Biochemist: The target is a WYL domain-containing protein from the Terrabacteria group: MSDPKVELARQVFKALWEAGPQGLDRDALAHALGVGDREMREAVELCAKLSARPSVAGAKPEVVGFDPMTRRYHIANSPEQADRIMAYALSYIRSSLERVLAYREARTLRWGDSEMPQTIQQALFEAENSMRRWR

The starting nanobody, numbered sequentially like the target, is: QVQLQESGGGVVGPGGSLRLACAFSGRTSSIYATAWFRQTPGEERDFVAAIKWSDGDTSYGDFVEGRFTITRDNAKNTVNLQMNFLKPEDTADYYCAAVLWPDNDGEYDYWGQGTQVTVSS

The two are predicted to dock like this:
Amino acid sequence: MSDPKVELARQVFKALWEAGPQGLDRDALAHALGVGDREMREAVELCAKLSARPSVAGAKPEVVGFDPMTRRYHIANSPEQADRIMAYALSYIRSSLERVLAYREARTLRWGDSEMPQTIQQALFEAENSMRRWR
Amino acid sequence: QVQLQESGGGVVGPGGSLRLACAFSGRTSSIYATAWFRQTPGEERDFVAAIKWSDGDTSYGDFVEGRFTITRDNAKNTVNLQMNFLKPEDTADYYCAAVLWPDNDGEYDYWGQGTQVTVSS
Repeated sequence: MSDPKVELARQVFKALWEAGPQGLDRDALAHALGVGDREMREAVELCAKLSARPSVAGAKPEVVGFDPMTRRYHIANSPEQADRIMAYALSYIRSSLERVLAYREARTLRWGDSEMPQTIQQALFEAENSMRRWR
Repeated sequence: QVQLQESGGGVVGPGGSLRLACAFSGRTSSIYATAWFRQTPGEERDFVAAIKWSDGDTSYGDFVEGRFTITRDNAKNTVNLQMNFLKPEDTADYYCAAVLWPDNDGEYDYWGQGTQVTVSS
């Protein structure tokens, strides 16, 4: 049996491909897939990963994702659109890292750094270095 | 459902040319790309050429070395392979295939029956 998550990712690609350059907004894509918003977003994420590294001979990498300028999901039609899709994804990562660093600060203010696991401390150091490159 | 039918195969001398056609019927709106493959007995299929339907972007197997050209004819609903400067090594069954998604677990979705190309010295 084929993996249902992979099949849903295939359906994302099909829907966006048939829609053409204008793409589909959130509700239209979820409707086309017959699923709710959370499941649709998970399917888009898998579709994006798999389409970026094509497995069939002769296929080209495709950038699939949300373009904040159009407020729609697309298979990117230009490097500029691909850059907007990528920048949006990076902004989500940045927001998550900012939240984690706020947690660290609150933990330190309330309880100090004592007994903080070394693996967490190292991960926080790496997160801060990543944030500096993005500013 | 998509159906594919190859035509244009035959026998030709070395240095000659042939033009293969892949005709599509059924629901073709979802086709992402069409490719040609070839196979000789006892060997795995070799990738020959592919064309992306939205913009005509092409790719070719290394052995093609500029001798073949893949094109799409929207009016006739065909994908064609112009093969020039044919060599005996090009002798094979040629298959067209269509895929709806670039990742599809390495496999094309729909296949034709094949057409034989023979280059005899």

Structural biologist: Every structure and effect here comes from a computed prediction of the interface, not from measurement.

Biochemist: What happens with histidine in place of Trp101 and leucine in place of Asp103, in the binder's CDR3?

Structural biologist: The design ranks far lower than the starting parent sequence. Trp101 lies against target Val6, Ala9, Arg10, Phe13 and Leu50, while Asp103 hydrogen-bonds to target Ser55. Histidine probably covers less of that largely nonpolar patch, and leucine's side chain cannot hydrogen-bond, but no reliable complex emerges to check either idea.

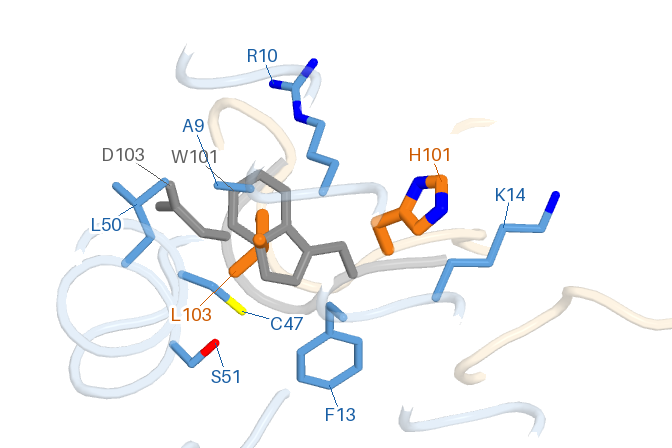
Histidine 101 and leucine 103 near target Phe13 and Leu50, with old side chains gray, new ones orange and target residues blue. Here and below, any dashes link polar atoms that lie close in one sampled model; the text goes by what most predictions agree on, which may be fewer bonds.

Biochemist: And leucine in place of both Val99 and Asp109, also in CDR3?

Structural biologist: That is computed to be strongly unfavorable, leaving the binder's placement uncertain. Val99 rests on target Val56, and Asp109 forms a salt bridge with target Arg10. Crowding at 99 or the missing charge at 109 could be responsible.

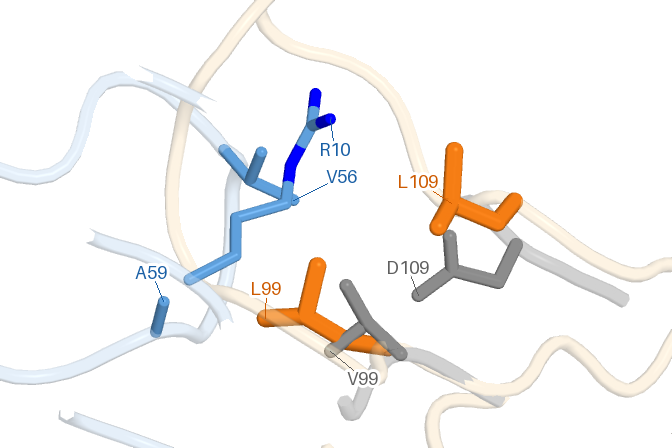
Leucines 99 and 109 with target Arg10 and Val56.

Biochemist: What about serine in place of CDR2's Asp57, with glutamate in place of Asp109?

Structural biologist: It ranks lower. Glutamate preserves the bridge to target Arg10, but serine only grazes target Lys60, which Asp57 pairs with. Losing that charge pair may be the cost, though binder Asp103 also loses a backbone hydrogen bond to target Ser55.

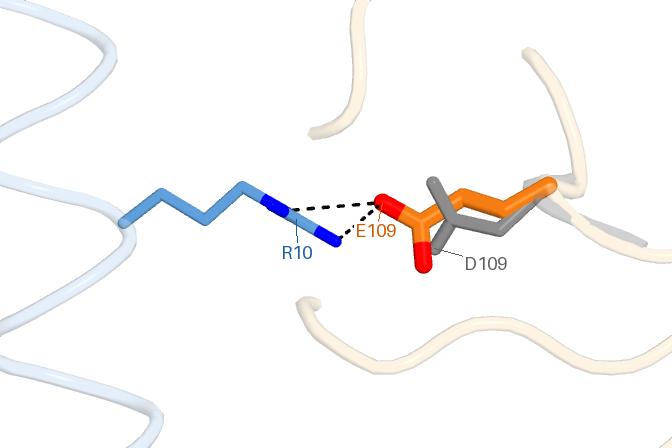
Glutamate in place of Asp109, with target Arg10.

Biochemist: Isoleucine in place of Pro102 and glutamate in place of Asp105, in CDR3?

Structural biologist: This design ranks far lower and has no dependable pose. Pro102 sits against target Phe13 and Ser51, its backbone pairing with target Ser55 and Val56. Asp105 makes a backbone hydrogen bond to that same serine. Replacing the rigid proline may disturb the loop, although the substitutions are not separated here.

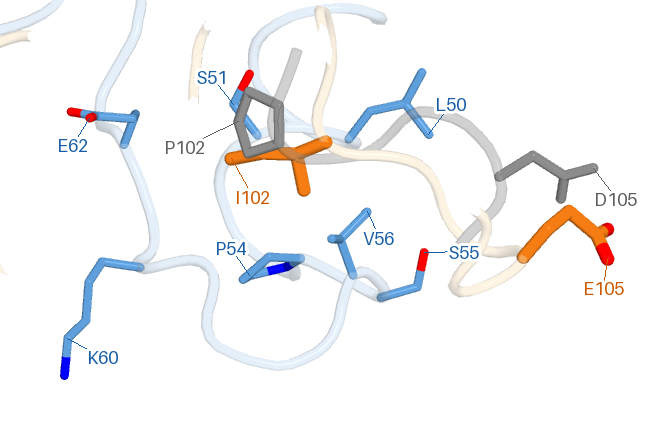
Isoleucine 102 and glutamate 105 with target Ser51, Ser55 and Val56.

Biochemist: How does tyrosine in place of Asp105 fare?

Structural biologist: The ranking is essentially unchanged, so the parent sequence stays. Tyrosine reaches target Ser2 and Val6 and hydrogen-bonds to target Glu7, but binder positions 103 and 105 lose backbone hydrogen bonds to target Ser55. Gains and losses may cancel.

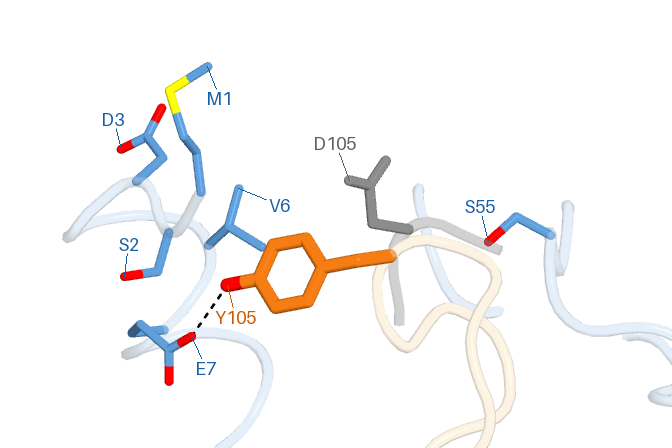
Tyrosine in place of Asp105, with target Ser2, Val6, Glu7 and Ser55.

Biochemist: And aspartate in place of CDR1's Tyr32, with phenylalanine in place of CDR2's Lys52?

Structural biologist: The pair is computed to be highly unfavorable, with no trustworthy arrangement. Both original residues lean on target Trp17 and engage target Glu62, tyrosine by a hydrogen bond and lysine by a salt bridge. Aspartate gives up the ring and may repel that glutamate.

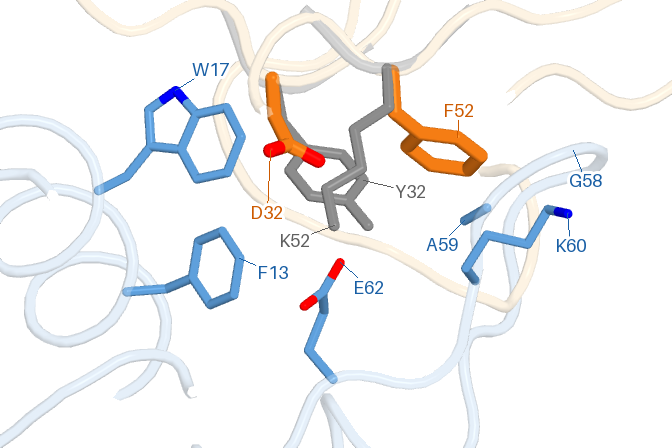
Aspartate 32 and phenylalanine 52, laid onto the parent's pose, with target Phe13, Trp17 and Glu62.

Biochemist: Leucine in place of Ser59, in CDR2?

Structural biologist: That ranks lower. Serine hydrogen-bonds to the backbone of target Gly58, whereas leucine merely rests against it. Nonpolar contact seems a poor exchange beside a polar backbone group.

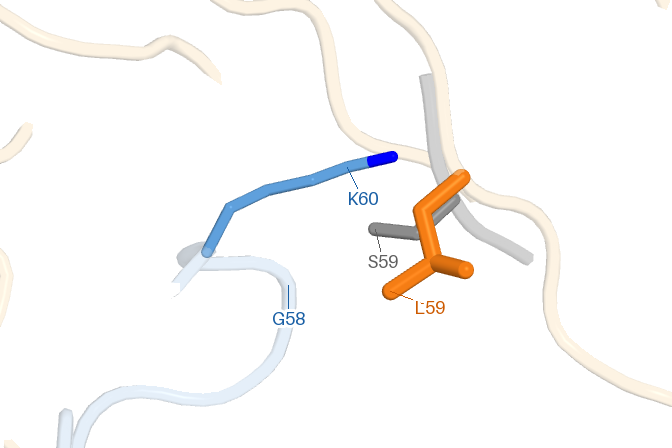
Leucine in place of Ser59, with target Gly58 and Lys60.

Biochemist: What about serine in place of Lys52, together with tyrosine in place of Asp105?

Structural biologist: This design ranks higher and becomes the parent sequence. Tyr105 meets target Val6 while keeping the backbone bond to target Ser55. Ser52 gives up lysine's contacts with target Trp17 and Glu62, and binder Thr58 and Ser59 lose hydrogen bonds. Since tyrosine alone is neutral, Ser52 or the combination presumably matters, but the contacts do not explain how.

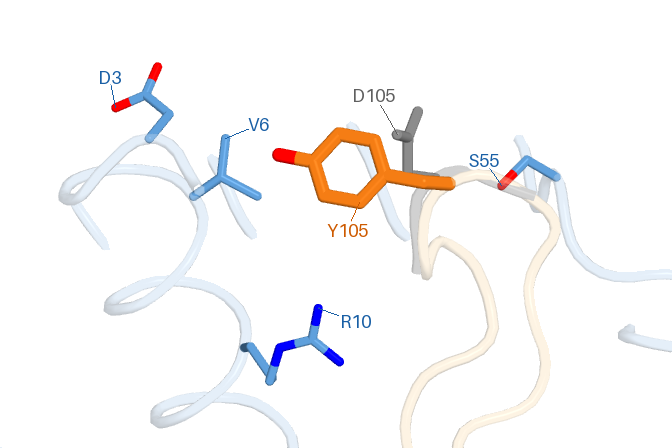
Tyrosine in place of Asp105, with target Val6, Arg10 and Ser55.

Biochemist: Glutamine in place of CDR1's Arg27, and valine in place of CDR3's Glu107?

Structural biologist: The pair is computed to be favorable, and both carry forward. Arg27 bridges to target Glu18 but sits near the target's positive Lys14. Neutral glutamine loses the bridge yet may relieve that repulsion. Position 107 only brushes target Val56 either way, and other contacts shift, so the cause remains uncertain.

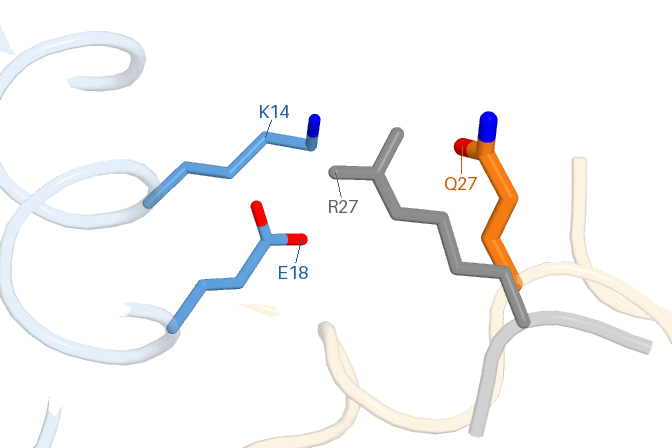
Glutamine in place of Arg27, with target Lys14 and Glu18.

Biochemist: What does isoleucine in place of Pro102 do by itself?

Structural biologist: It ranks far lower, without a credible pose. In the parent sequence, proline fits against target Phe13, Ser51 and Pro54 and pairs backbones with target Ser55. Isoleucine is also nonpolar, so proline's shape and backbone constraint probably matter.

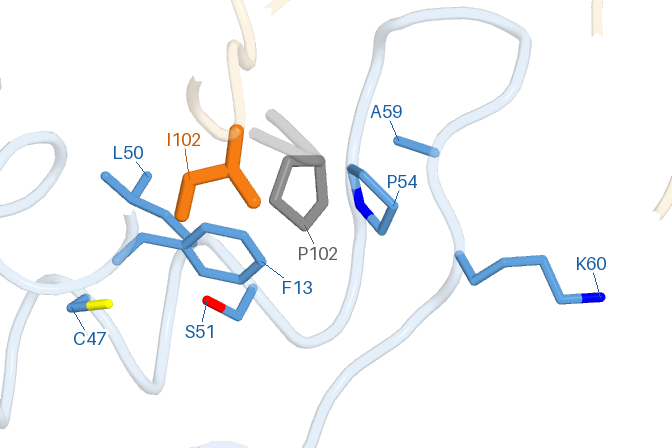
Isoleucine in place of Pro102, with target Phe13, Ser51 and Pro54.

Biochemist: Asparagine in place of CDR1's Ser29, plus tyrosine in place of CDR2's Asp55?

Structural biologist: That is computed to be unfavorable. Position 29 loses its backbone hydrogen bond to target Trp17. Tyr55 hydrogen-bonds to target Glu62 and Ala76 and touches target Asn77, but sacrifices a salt bridge with target Lys60. The new contacts apparently fail to compensate.

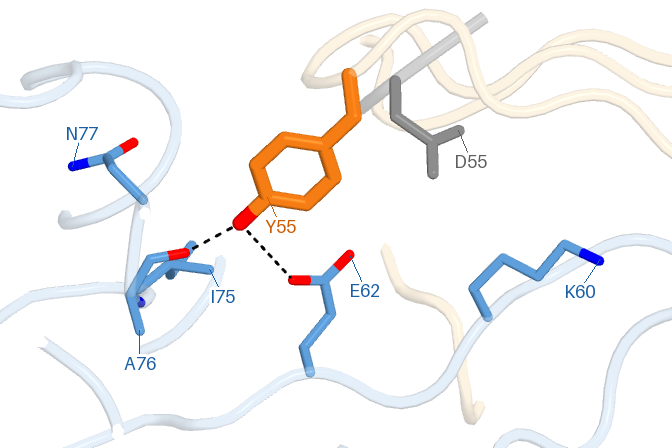
Tyrosine in place of Asp55, with target Lys60, Glu62, Ala76 and Asn77.

Biochemist: And serine in place of Thr34, in CDR1?

Structural biologist: The design ranks far lower. Neither residue steadily touches the target, so direct contacts offer no explanation. Binder Ala33, Ala50 and Ser52 lose contacts with the target loop spanning Ala57 to Lys60 while CDR3 gains others, suggesting that threonine supports the binding surface from within.

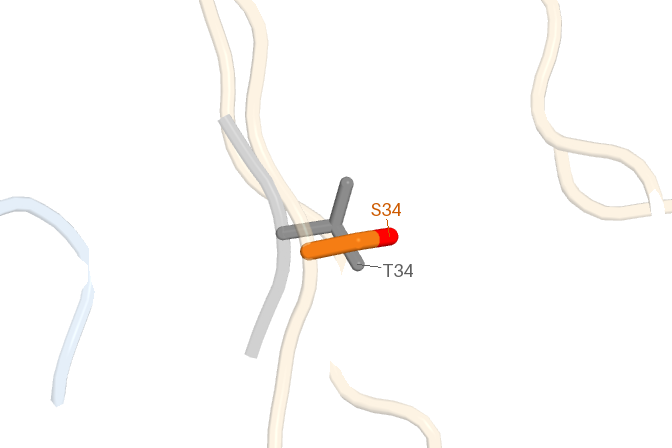
Serine in place of Thr34, with no target residue near enough to draw.

Biochemist: How about asparagine in place of Asp103?

Structural biologist: It ranks higher and joins the parent sequence. Asparagine keeps the hydrogen bond to target Ser55 and adds others to the backbone of target Leu50 and Arg53. Its amide can donate to backbone carbonyls, which aspartate's carboxylate cannot, and that likely explains the gain.

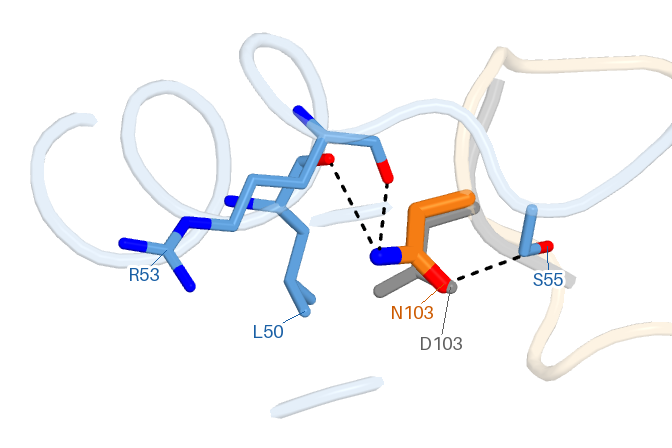
Asparagine in place of Asp103, with target Leu50, Arg53 and Ser55.

Biochemist: And valine in place of Asn103?

Structural biologist: That is computed to be strongly unfavorable, and no convincing complex forms. Valine's side chain cannot reproduce those hydrogen bonds. This site appears to need polarity, consistent with the earlier design carrying leucine here.

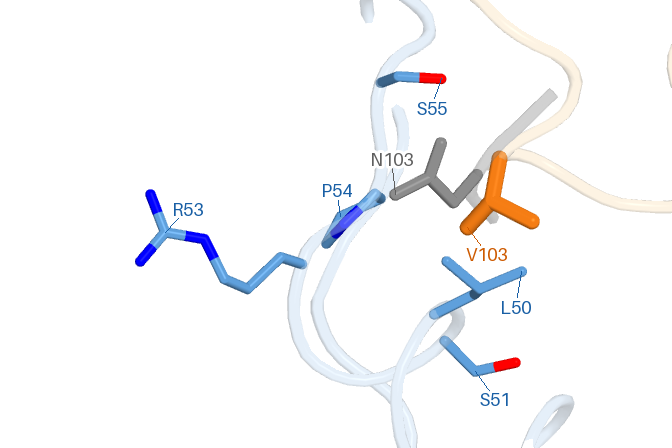
Valine in place of Asn103, with target Leu50, Arg53 and Ser55.

Biochemist: Methionine in place of Tyr108 and tyrosine in place of Asp109, in CDR3?

Structural biologist: The design ranks far lower and cannot be placed reliably. Tyr108 lies on target Val56 and hydrogen-bonds to the backbone of target Ala57, while Asp109 pairs with target Arg10. Losing the hydroxyl-bearing ring, the charge or both could account for it.

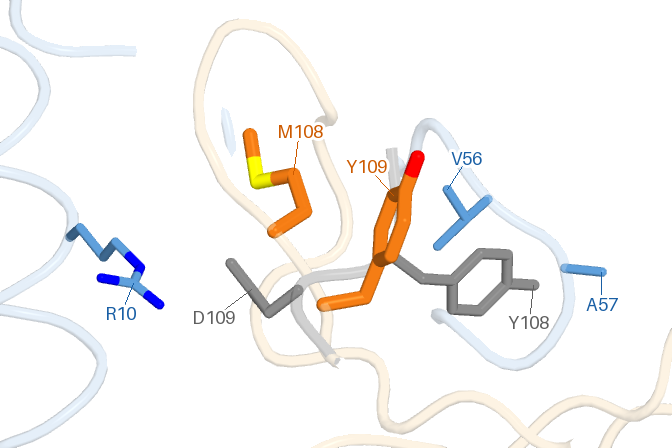
Methionine 108 and tyrosine 109, laid onto the parent's pose, with target Arg10, Val56 and Ala57.

Biochemist: What about arginine in place of CDR1's Ser30, with asparagine in place of Val107?

Structural biologist: It ranks lower. Arginine turns serine's hydrogen bond with target Glu18 into a salt bridge, but brings positive charge near target Lys14, as Arg27 does in earlier designs. Position 107 still only skims target Val56. Repulsion is plausible, though binder Trp53 and Tyr105 also lose packing.

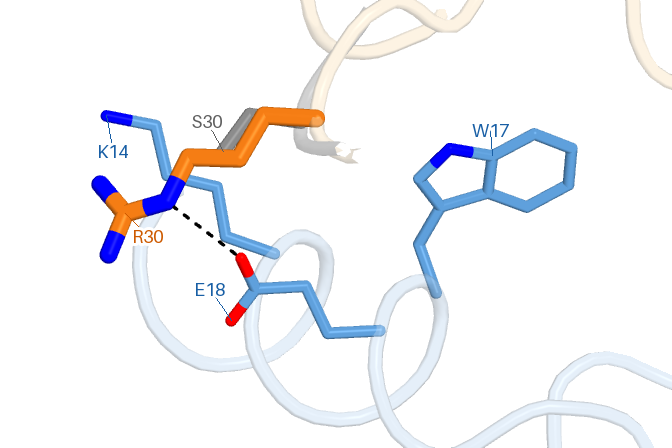
Arginine in place of Ser30, with target Lys14, Trp17 and Glu18.

Biochemist: Which design ranks highest overall?

Structural biologist: The one carrying Gln27, Ser52, Asn103, Tyr105 and Val107, which ranks far above the start and has a confidently predicted interface: QVQLQESGGGVVGPGGSLRLACAFSGQTSSIYATAWFRQTPGEERDFVAAISWSDGDTSYGDFVEGRFTITRDNAKNTVNLQMNFLKPEDTADYYCAAVLWPNNYGVYDYWGQGTQVTVSS

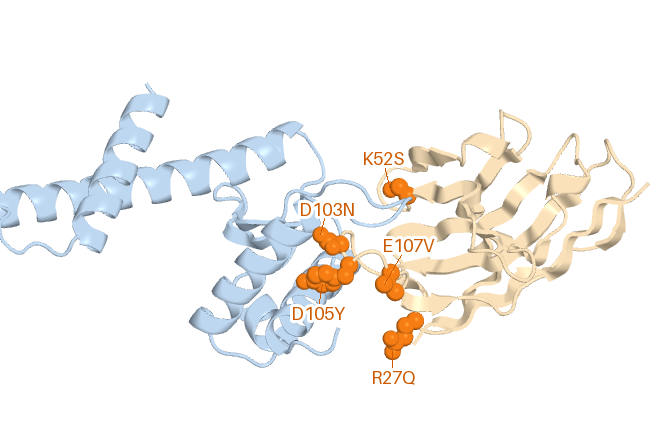
The final complex, with the target pale blue, the binder pale orange and substituted side chains as orange spheres.

Biochemist: So what does this target want from a binder?

Structural biologist: The predictions favor a CDR3 with a large aromatic at 101 against the target's helices, proline at 102, and an amide at 103 that bonds to the target's backbone. They also favor keeping binder Thr34 and a small polar residue at 59.

Paired substitutions suggest, less directly, keeping binder Tyr32 against target Phe13 and Trp17, Val99 and Tyr108 against target Val56, an acid at 109 for target Arg10, and acids at 55 and 57 for target Lys60. The case for Trp101 is similarly indirect. The predictions disfavor replacing Pro102 with isoleucine, putting a nonpolar side chain at 103 and, more tentatively, bringing positive charge near target Lys14.